# Nanobody variants against a Bacillus ABC transporter permease

The target, a Bacillus ABC transporter permease or possibly one domain of it: MGIGVGAKQGKEMTAYEYSRDQRNYFRSLIADWQRQNALKTTSESVKQTNLDRIKMLEYMISLQKQQ

The starting nanobody (VHH): QVQLVETGGGLVQPGGSLRLSCAASGFVFMAFGFGWARQVPGKGLEWVSYISFKADTYYQSSVKGRFTISRDNAKSTVYLQMNSLKPEDTAVYYCAREKIIPFPTITLDPFEYWGQGTQVTVSS

Structure prediction before any mutation:
């Protein structure tokens, strides 16, 4: 179930901090999906969805690091 | 195949409320930040609000305290709750997805995909 987040105080974040935090978040998502795919109970369709998502995030990380 | 579709616009009286939705598909939704922008016919595009990948929120000063941006990663949807609407809020509202590299490249424009827009009209 998704979460709607209400208004927050304004935050200032450097481009470096934003990019670093985003890549760390991507890595945590990748780890979660890999863990889910290792479970016997995970369906093949969910496993494939997770693999596609992992590939996309790994690609995005690689593009950001080429800067 | 990135797609953003705005809904929820309409006619409302001053002081009223509307909730806009932006349904997204064709990409890993939870990985991206999103923005709302608006355009009065014959005028330039004005940024309204932004929500980051981890749900940090930012608002233009003219809407802060009245508008709330939010996201639902499970539904791949971004929302804009608009309260205390004024005639000057009348515009076409667009949802936009940030670029893959929104900040670290010194890019001038953080967004690259846009929806078709939804009309909001605030009139007595």
């Amino acid at each position: 179930m998704g979460i709607g987040v209400g208004a927050k105080q304004g935050k200032e974040m450097t481009a470096y901090e934003y990019s670093r935090d985003q890549r760390n978040y991507f890595r945590s998502l990748i780890a979660d999906w890999q863990r889910q795919n290792a479970l016997k109970t995970t369906s093949e369709s969910v496993k494939q969805t997770n693999l596609d998502r992992i590939k996309m995030l790994e690609y995005m990380i690689s593009l950001q690091k080429q800067q | 195949q990135v797609q953003l579709v705005e809904t929820g616009g309409g006619l409302v009286q001053p002081g009223g409320s509307l909730r806009l939705s932006c349904a997204a598909s064709g990409f890993v939704f939870m990985a991206f930040g999103f923005g709302w922008a608006r355009q009065v016919p014959g005028k330039g595009l004005e940024w309204v609000s932004y929500i980051s990948f981890k749900a940090d929120t930012y608002y233009q000063s003219s809407v802060k305290g009245r508008f709330t941006i939010s996201r639902d990663n499970a539904k791949s949807t971004v929302y804009l709750q608009m309260n205390s609407l004024k005639p000057e809020d009348t515009a076409v509202y667009y949802c936009a997805r940030e670029k893959i590299i929104p900040f670290p490249t010194i890019t001038l424009d953080p967004f690259e995909y846009w929806g078709q827009g939804t009309q909001v009209t605030v009139s007595s």

The site was largely helical. The binder's CDR1 lay on a mostly hydrophobic patch that included target Phe26, Leu29, Trp33, Leu57 and Met60. CDR2 covered target Tyr18, Asp21, Gln22 and Tyr25, while CDR3 reached from target Ala15 across to Leu63, Gln64 and Gln67. Numbering is sequential along each chain.

All structures and binding effects described here were computed, and none was measured. Each round edited the best design so far, called the template.

## The CDR3 loop and its CDR2 neighbours

Round 1 put F103G/P104N into CDR3, and predicted affinity decreased. Binder Phe103 had rested on target Ala15 and Tyr18, while Pro104 only grazed target Gln67. The variant could not be placed reliably. Losing a ring and a proline together may have loosened the loop in this background.

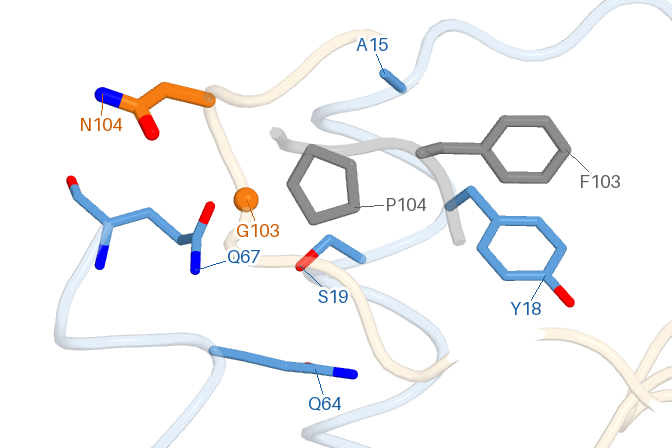
F103G/P104N near target Ala15, Tyr18 and Gln67, with old side chains in gray, new ones in orange and target residues in blue. The close-ups each come from a single predicted structure, whose polar contacts are dashed; a bond that most other predictions lack is treated as absent in the text.

In round 2, F53Y/Y58E in CDR2 gave a poorer predicted binder. Binder Phe53 had nestled among target Tyr18, Asp21, Gln22 and Tyr25, and binder Tyr58 against target Lys11. No trustworthy pose emerged, so either a crowded hydroxyl or the exchange of a ring for a carboxylate could have been responsible.

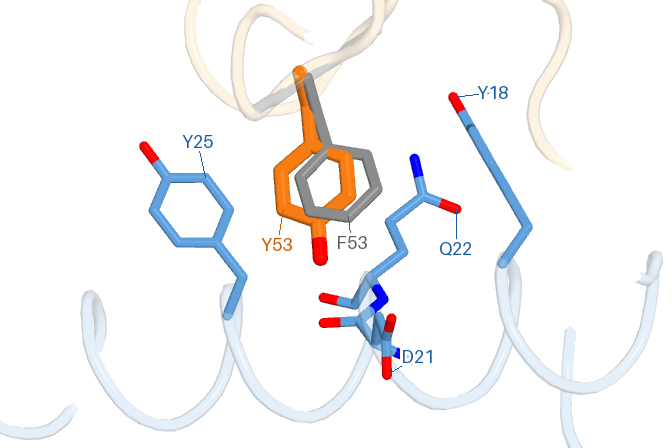
F53Y among target Tyr18, Asp21, Gln22 and Tyr25.

With Y58N/P104N/P110L in round 3, the modelled interaction got stronger, and this became the template. The pose shifted and engaged the target's N-terminal loop. Binder residue 58 left target Lys11 for Ile3 and a hydrogen bond to the Ala7 backbone. Binder Asn104 paired its backbone with target Val5 and touched Ala15, and the new Leu110 met Val5 where proline had made no lasting contact.

Elsewhere, binder Ile106 gained a backbone hydrogen bond with target Ile3, and binder Asp56 and Thr105 reached target Lys8 and Gly2, respectively, although Phe103 lost target Tyr18. Holding the loop by both backbone and side chains plausibly explained the gain, but no single edit could be credited.

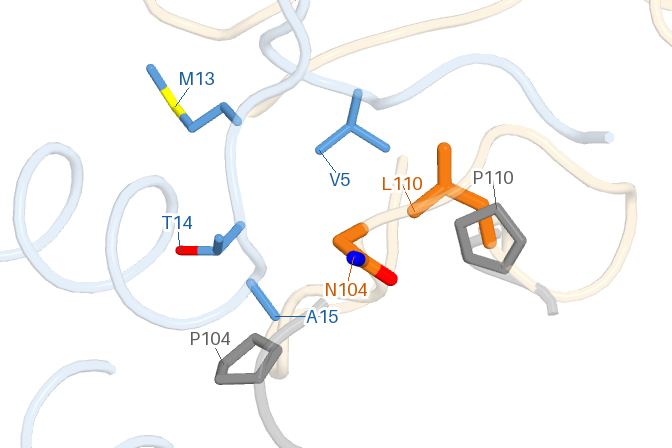
P104N/P110L with target Val5, Met13, Thr14 and Ala15.

Round 4 added L110Y/E112Q in CDR3, and predicted affinity increased greatly, so both edits were carried forward. Binder Tyr110 lay against target Val5 as leucine had, and residue 112 had no persistent partner before or after. Binder Glu98 gained packing against target Tyr18, while Asn104 lost its packing against target Ala15. A broader cover for Val5 or the removal of a negative charge may have helped, but the contacts did not explain so large a gain.

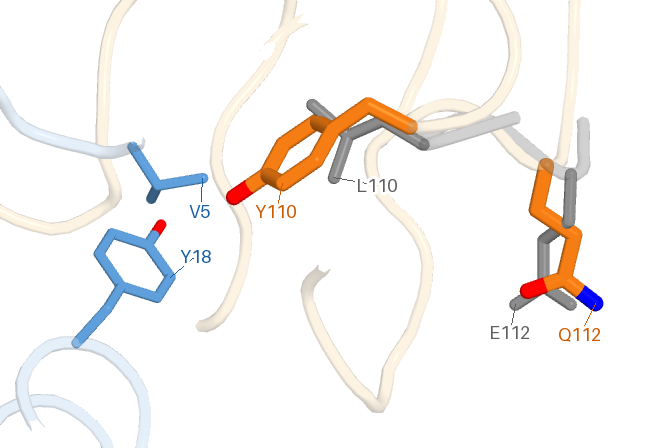
L110Y/E112Q with target Val5 and Tyr18.

## CDR1 and CDR3 around target Met60

I100G/Y110G, in round 5, was strongly disfavored by the calculation. Binder Ile100 had covered target Met60 and Leu63, its backbone hydrogen-bonded to Gln64, and binder Tyr110 had covered target Val5. The variant had no dependable pose. Two glycines probably stripped away hydrophobic surface and made CDR3 more flexible.

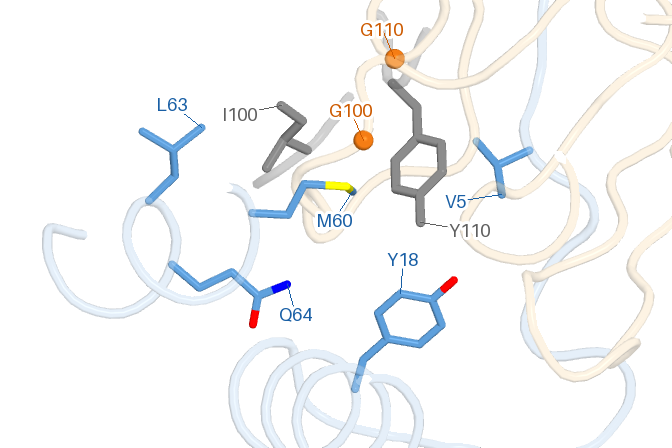
I100G/Y110G with target Val5, Met60, Leu63 and Gln64.

The round 6 variant, V28A/F103K, was predicted to bind much worse. In CDR1, Val28 had fitted against target Arg53, Met56 and Leu57, whereas binder Phe103 by now only brushed target Val5 and Ala15. Alanine may have left a gap, or lysine brought charge to a nonpolar spot. The model was too uncertain to say which.

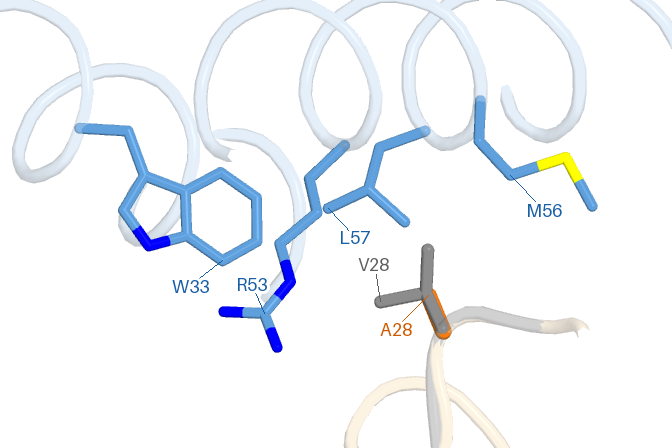
V28A beside target Trp33, Arg53, Met56 and Leu57.

Round 7 tried I100R/I101Y/I106G, and predicted affinity fell sharply. These CDR3 isoleucines had held both ends of the target chain: Ile100 at target Met60 and Leu63, Ile101 at target Gln67, and Ile106 along target Ile3, Gly4 and Val5. No convincing complex was found. Charge on a hydrophobic patch and lost packing along the loop were both plausible costs.

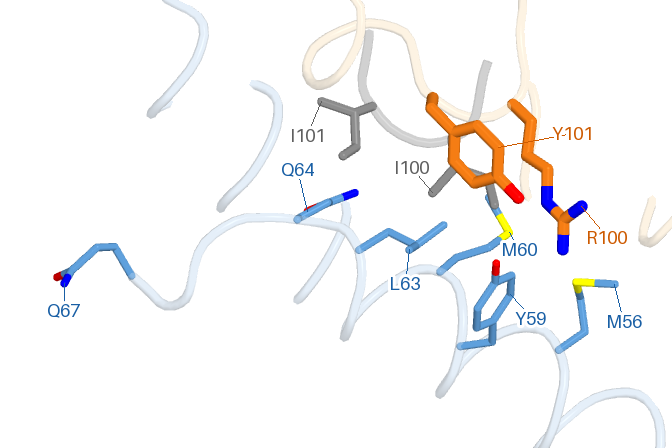
I100R/I101Y near target Met60, Leu63, Gln64 and Gln67.

A31P/I101L/I106V made a far poorer predicted binder in round 8. In CDR1, Ala31 had sat against target Phe26 and Met60, with a backbone hydrogen bond to Gln22. Proline restricts the backbone and lacks an amide hydrogen, which made it a natural suspect. Without a reliable pose, however, the milder edits facing target Gln67 and Ile3 could not be excluded.

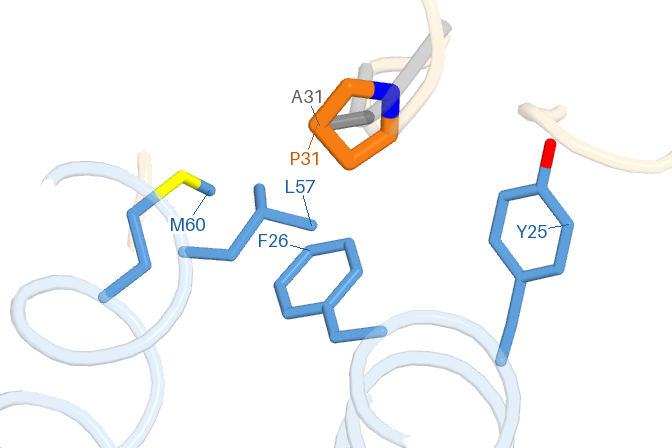
A31P beside target Tyr25, Phe26, Leu57 and Met60.

In round 9, A31L/F103K left the modelled interaction much weaker, with no settled pose. Leucine may have been too large for the space binder Ala31 occupied against target Phe26 and Met60. Yet F103K was shared with round 6, so the lysine could have contributed to both losses.

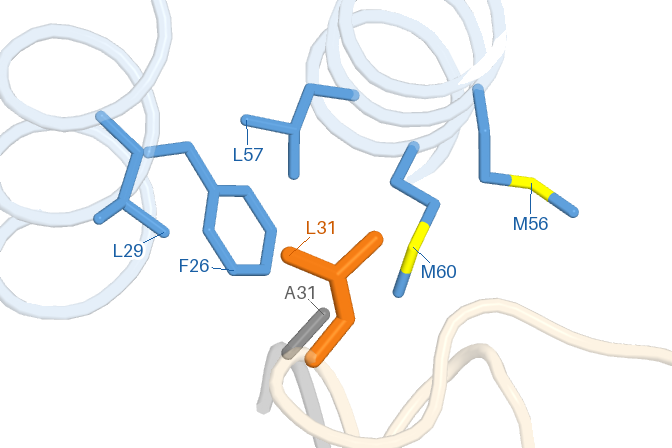
A31L among target Phe26, Leu29, Met56, Leu57 and Met60.

The calculation heavily disfavored G33D/I100P in round 10 and could not position the variant with confidence. Gly33 of CDR1 had just touched target Tyr18, and aspartate added bulk and charge there. Proline at binder position 100 might have disturbed both the packing against target Met60 and Leu63 and the backbone bond to Gln64.

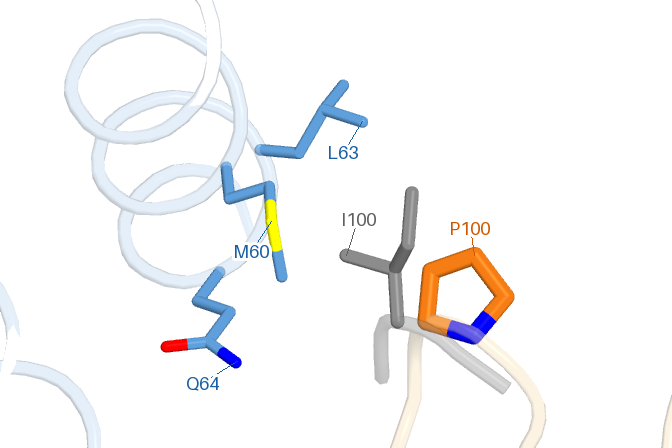
I100P with target Met60, Leu63 and Gln64.

## CDR2 and the helix bearing target Tyr18

Round 11 introduced S52M/K54E, and predicted affinity dropped steeply. Binder Ser52 had lain against target Tyr18, and binder Lys54 had formed a salt bridge with target Asp21, despite the like charge of target Lys8 nearby. The new contacts were unresolved, but glutamate would be expected to repel Asp21, and methionine may have crowded Tyr18.

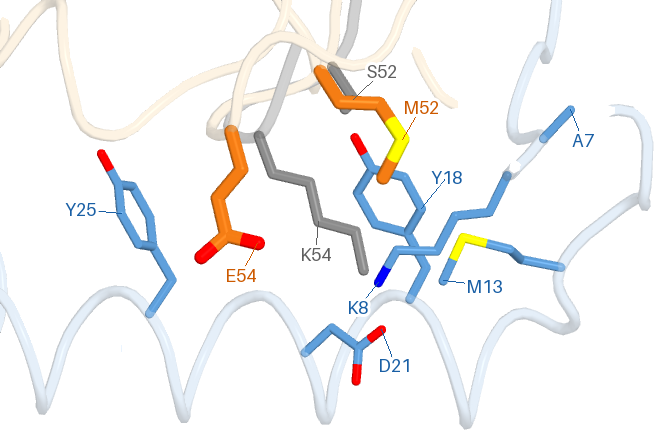
S52M/K54E with target Lys8, Tyr18 and Asp21.

M30I/F53V/D56G, in round 12, was predicted to bind far worse. Binder Met30 had contacted target Leu29 and Trp33, Phe53 the target helix from Tyr18 to Tyr25, and Asp56 target Lys8. No firm pose remained. Shorter, branched side chains probably could not cover what methionine and phenylalanine had, although the three effects were inseparable.

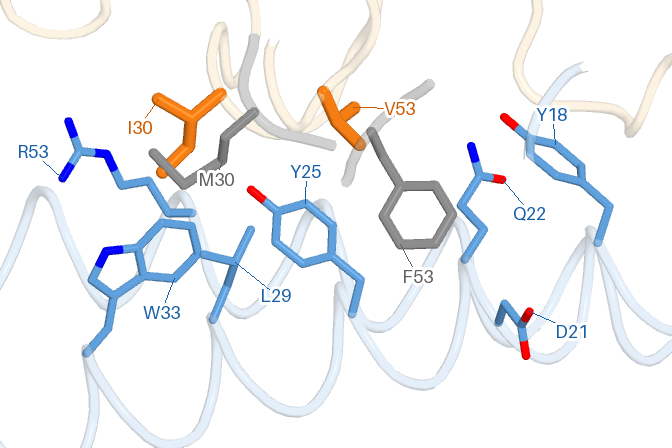
M30I/F53V with target Tyr18, Tyr25, Leu29 and Trp33.

Round 13 paired F53R/F103Y and produced a much poorer predicted binder, again without a credible pose. Binder Phe103 was only marginally in contact, so suspicion fell on the loss of the ring between target Tyr18 and Tyr25. Tyrosine, valine and arginine at binder position 53 had all accompanied losses, suggesting a preference for phenylalanine, though none was tested alone.

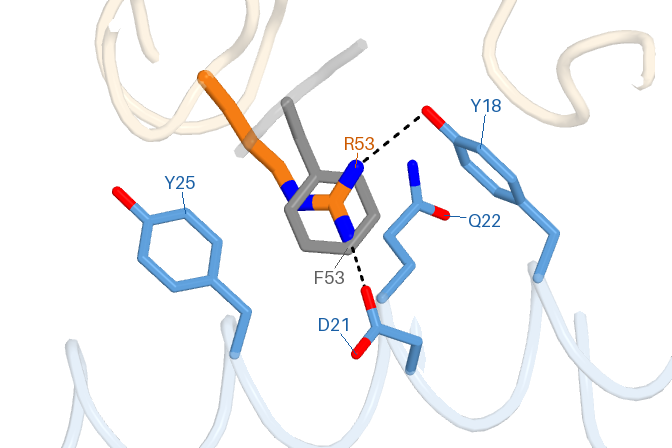
F53R against target Tyr18, Asp21, Gln22 and Tyr25.

## The target's N-terminal loop and adjoining helices

In round 14, F32L/N58Y left predicted affinity about unchanged, and the template was kept. Leu32 in CDR1 touched target Met60 as phenylalanine had, while binder residue 58 moved from target Ile3 to Val5. Each position retained a nonpolar partner, which fitted the result, although opposing effects could also have cancelled.

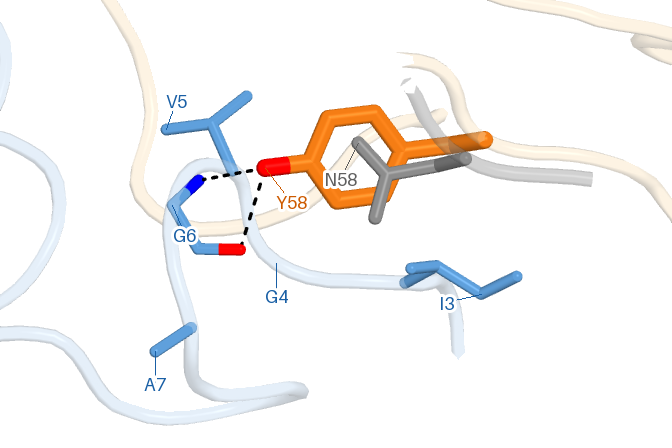
N58Y alongside the target loop from Ile3 to Ala7.

The modelled interaction got much weaker with A31E/N104I in round 15, and the binder's placement became uncertain. Glutamate brought charge to where binder Ala31 had met target Phe26 and Met60. Binder Asn104 had hydrogen-bonded to the backbones of target Val5 and Ala15, and an isoleucine side chain offers no polar group. Either change could have been costly.

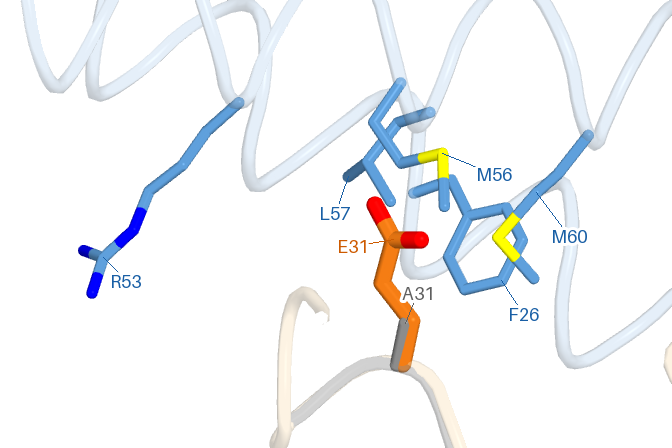
A31E near target Phe26, Met56, Leu57 and Met60.

Round 16 tested M30S/I100V/Y110M, which was strongly disfavored by the calculation. Every edit shrank a binder side chain used in packing: Met30 on target Leu29 and Trp33, Ile100 on target Met60 and Leu63, and Tyr110 on target Val5. With no reliable structure, a cumulative loss of hydrophobic contact was the simplest inference.

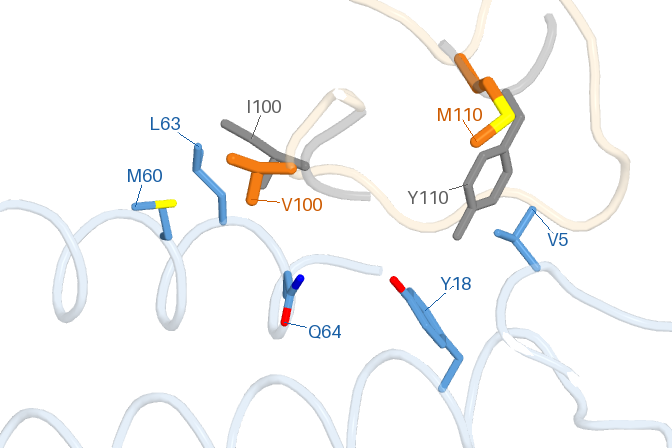
I100V/Y110M with target Val5, Met60 and Leu63.

N58Y/F103G, in round 17, gave a better predicted binder and became the template. Binder Tyr58 kept the contact with target Ile3 and added a hydrogen bond to the Ala7 backbone. Gly103 skimmed target Val5 and Ala15 just as phenylalanine had.

Context seemed to matter. F103G had been part of a loss in round 1, when the ring still lay on target Tyr18, and N58Y had brought no net gain in round 14, with another companion edit and no bond to Ala7.

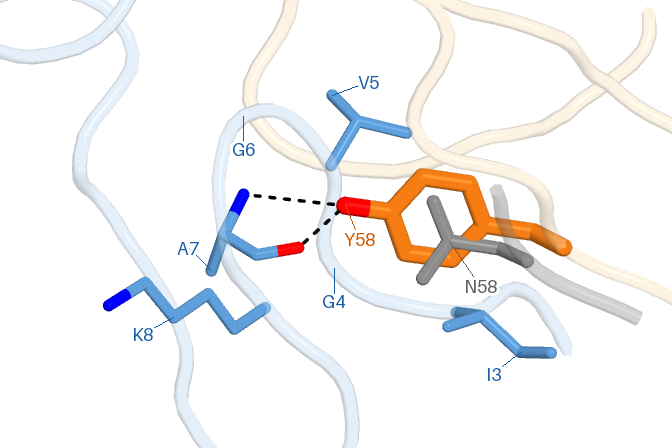
N58Y alongside the target loop from Ile3 to Lys8.

With E98R/I101V in round 18, predicted affinity decreased greatly. In CDR3, Glu98 had hydrogen-bonded to target Tyr18 and Gln22, and Ile101 had leaned on target Gln67. The variant found no clear pose. Arginine is longer and oppositely charged, so it probably could not keep those bonds, though the smaller valine may also have contributed.

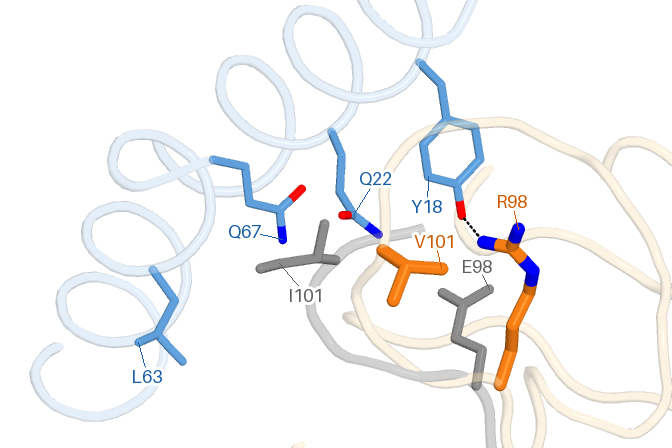
E98R/I101V with target Tyr18, Gln22, Leu63 and Gln67.

Round 19 made V28L/N104D, and the variant was predicted to bind much worse. Binder Leu28 kept target Arg53 and Leu57 but lost Met56. Binder residue 104 exchanged its hydrogen bond to the target Ala15 backbone for backbone pairing with Val5, and binder Pro102 lost target Ser19. Unlike asparagine, a charged aspartate side chain cannot donate a hydrogen bond. That, or a poorer fit of leucine, may have caused the drop.

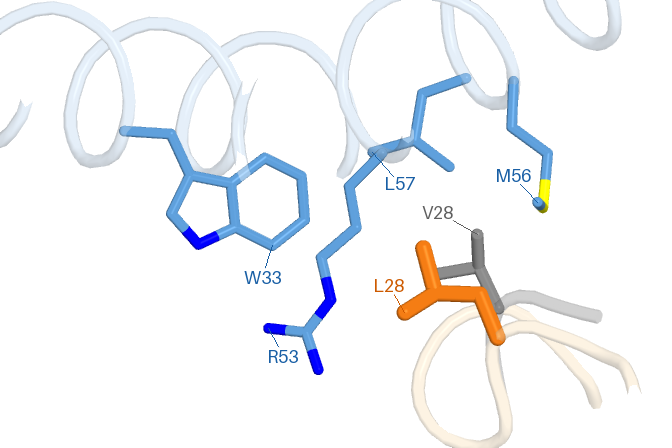
V28L beside target Trp33, Arg53, Met56 and Leu57.

## The whole interface

The best design was the one from round 17: QVQLVETGGGLVQPGGSLRLSCAASGFVFMAFGFGWARQVPGKGLEWVSYISFKADTYYQSSVKGRFTISRDNAKSTVYLQMNSLKPEDTAVYYCAREKIIPGNTITLDYFQYWGQGTQVTVSS

It differed from the start by F103G/P104N/P110Y/E112Q, with position 58 back at tyrosine. It was a far better predicted binder than the start, and its interface was modelled with moderate confidence.

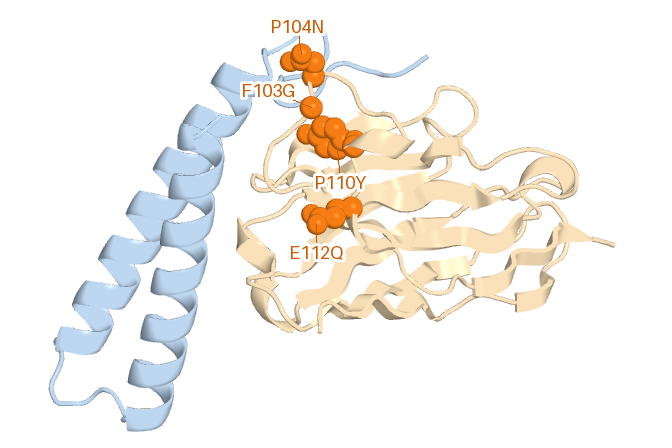
The final complex, with the target in pale blue, the binder in pale orange and side chains that differ from the start as orange spheres.

Since edits always came in groups, preferences at single positions remained inferences. On the hydrophobic helical surface, the predictions favored a binder with nonpolar Val28, Met30 and Ile100, a small Ala31, and phenylalanine or perhaps leucine at 32. Around target Tyr18, they favored an aromatic Phe53, a small Ser52, a positive Lys54 opposite target Asp21, and Glu98 hydrogen-bonded to target Tyr18 and Gln22.

They also favored holding the target's N-terminal region, with binder Tyr58, Ile106 and Tyr110 covering target Ile3 and Val5, and hydrogen bonds running from binder Tyr58, Asn104 and Ile106 to the target backbone. In that arrangement, binder position 103 needed no side chain. The calculations argued against charge on the hydrophobic patches, reversed charge at binder 54 or 98, proline at 31 or 100, and shrinking the main packing side chains.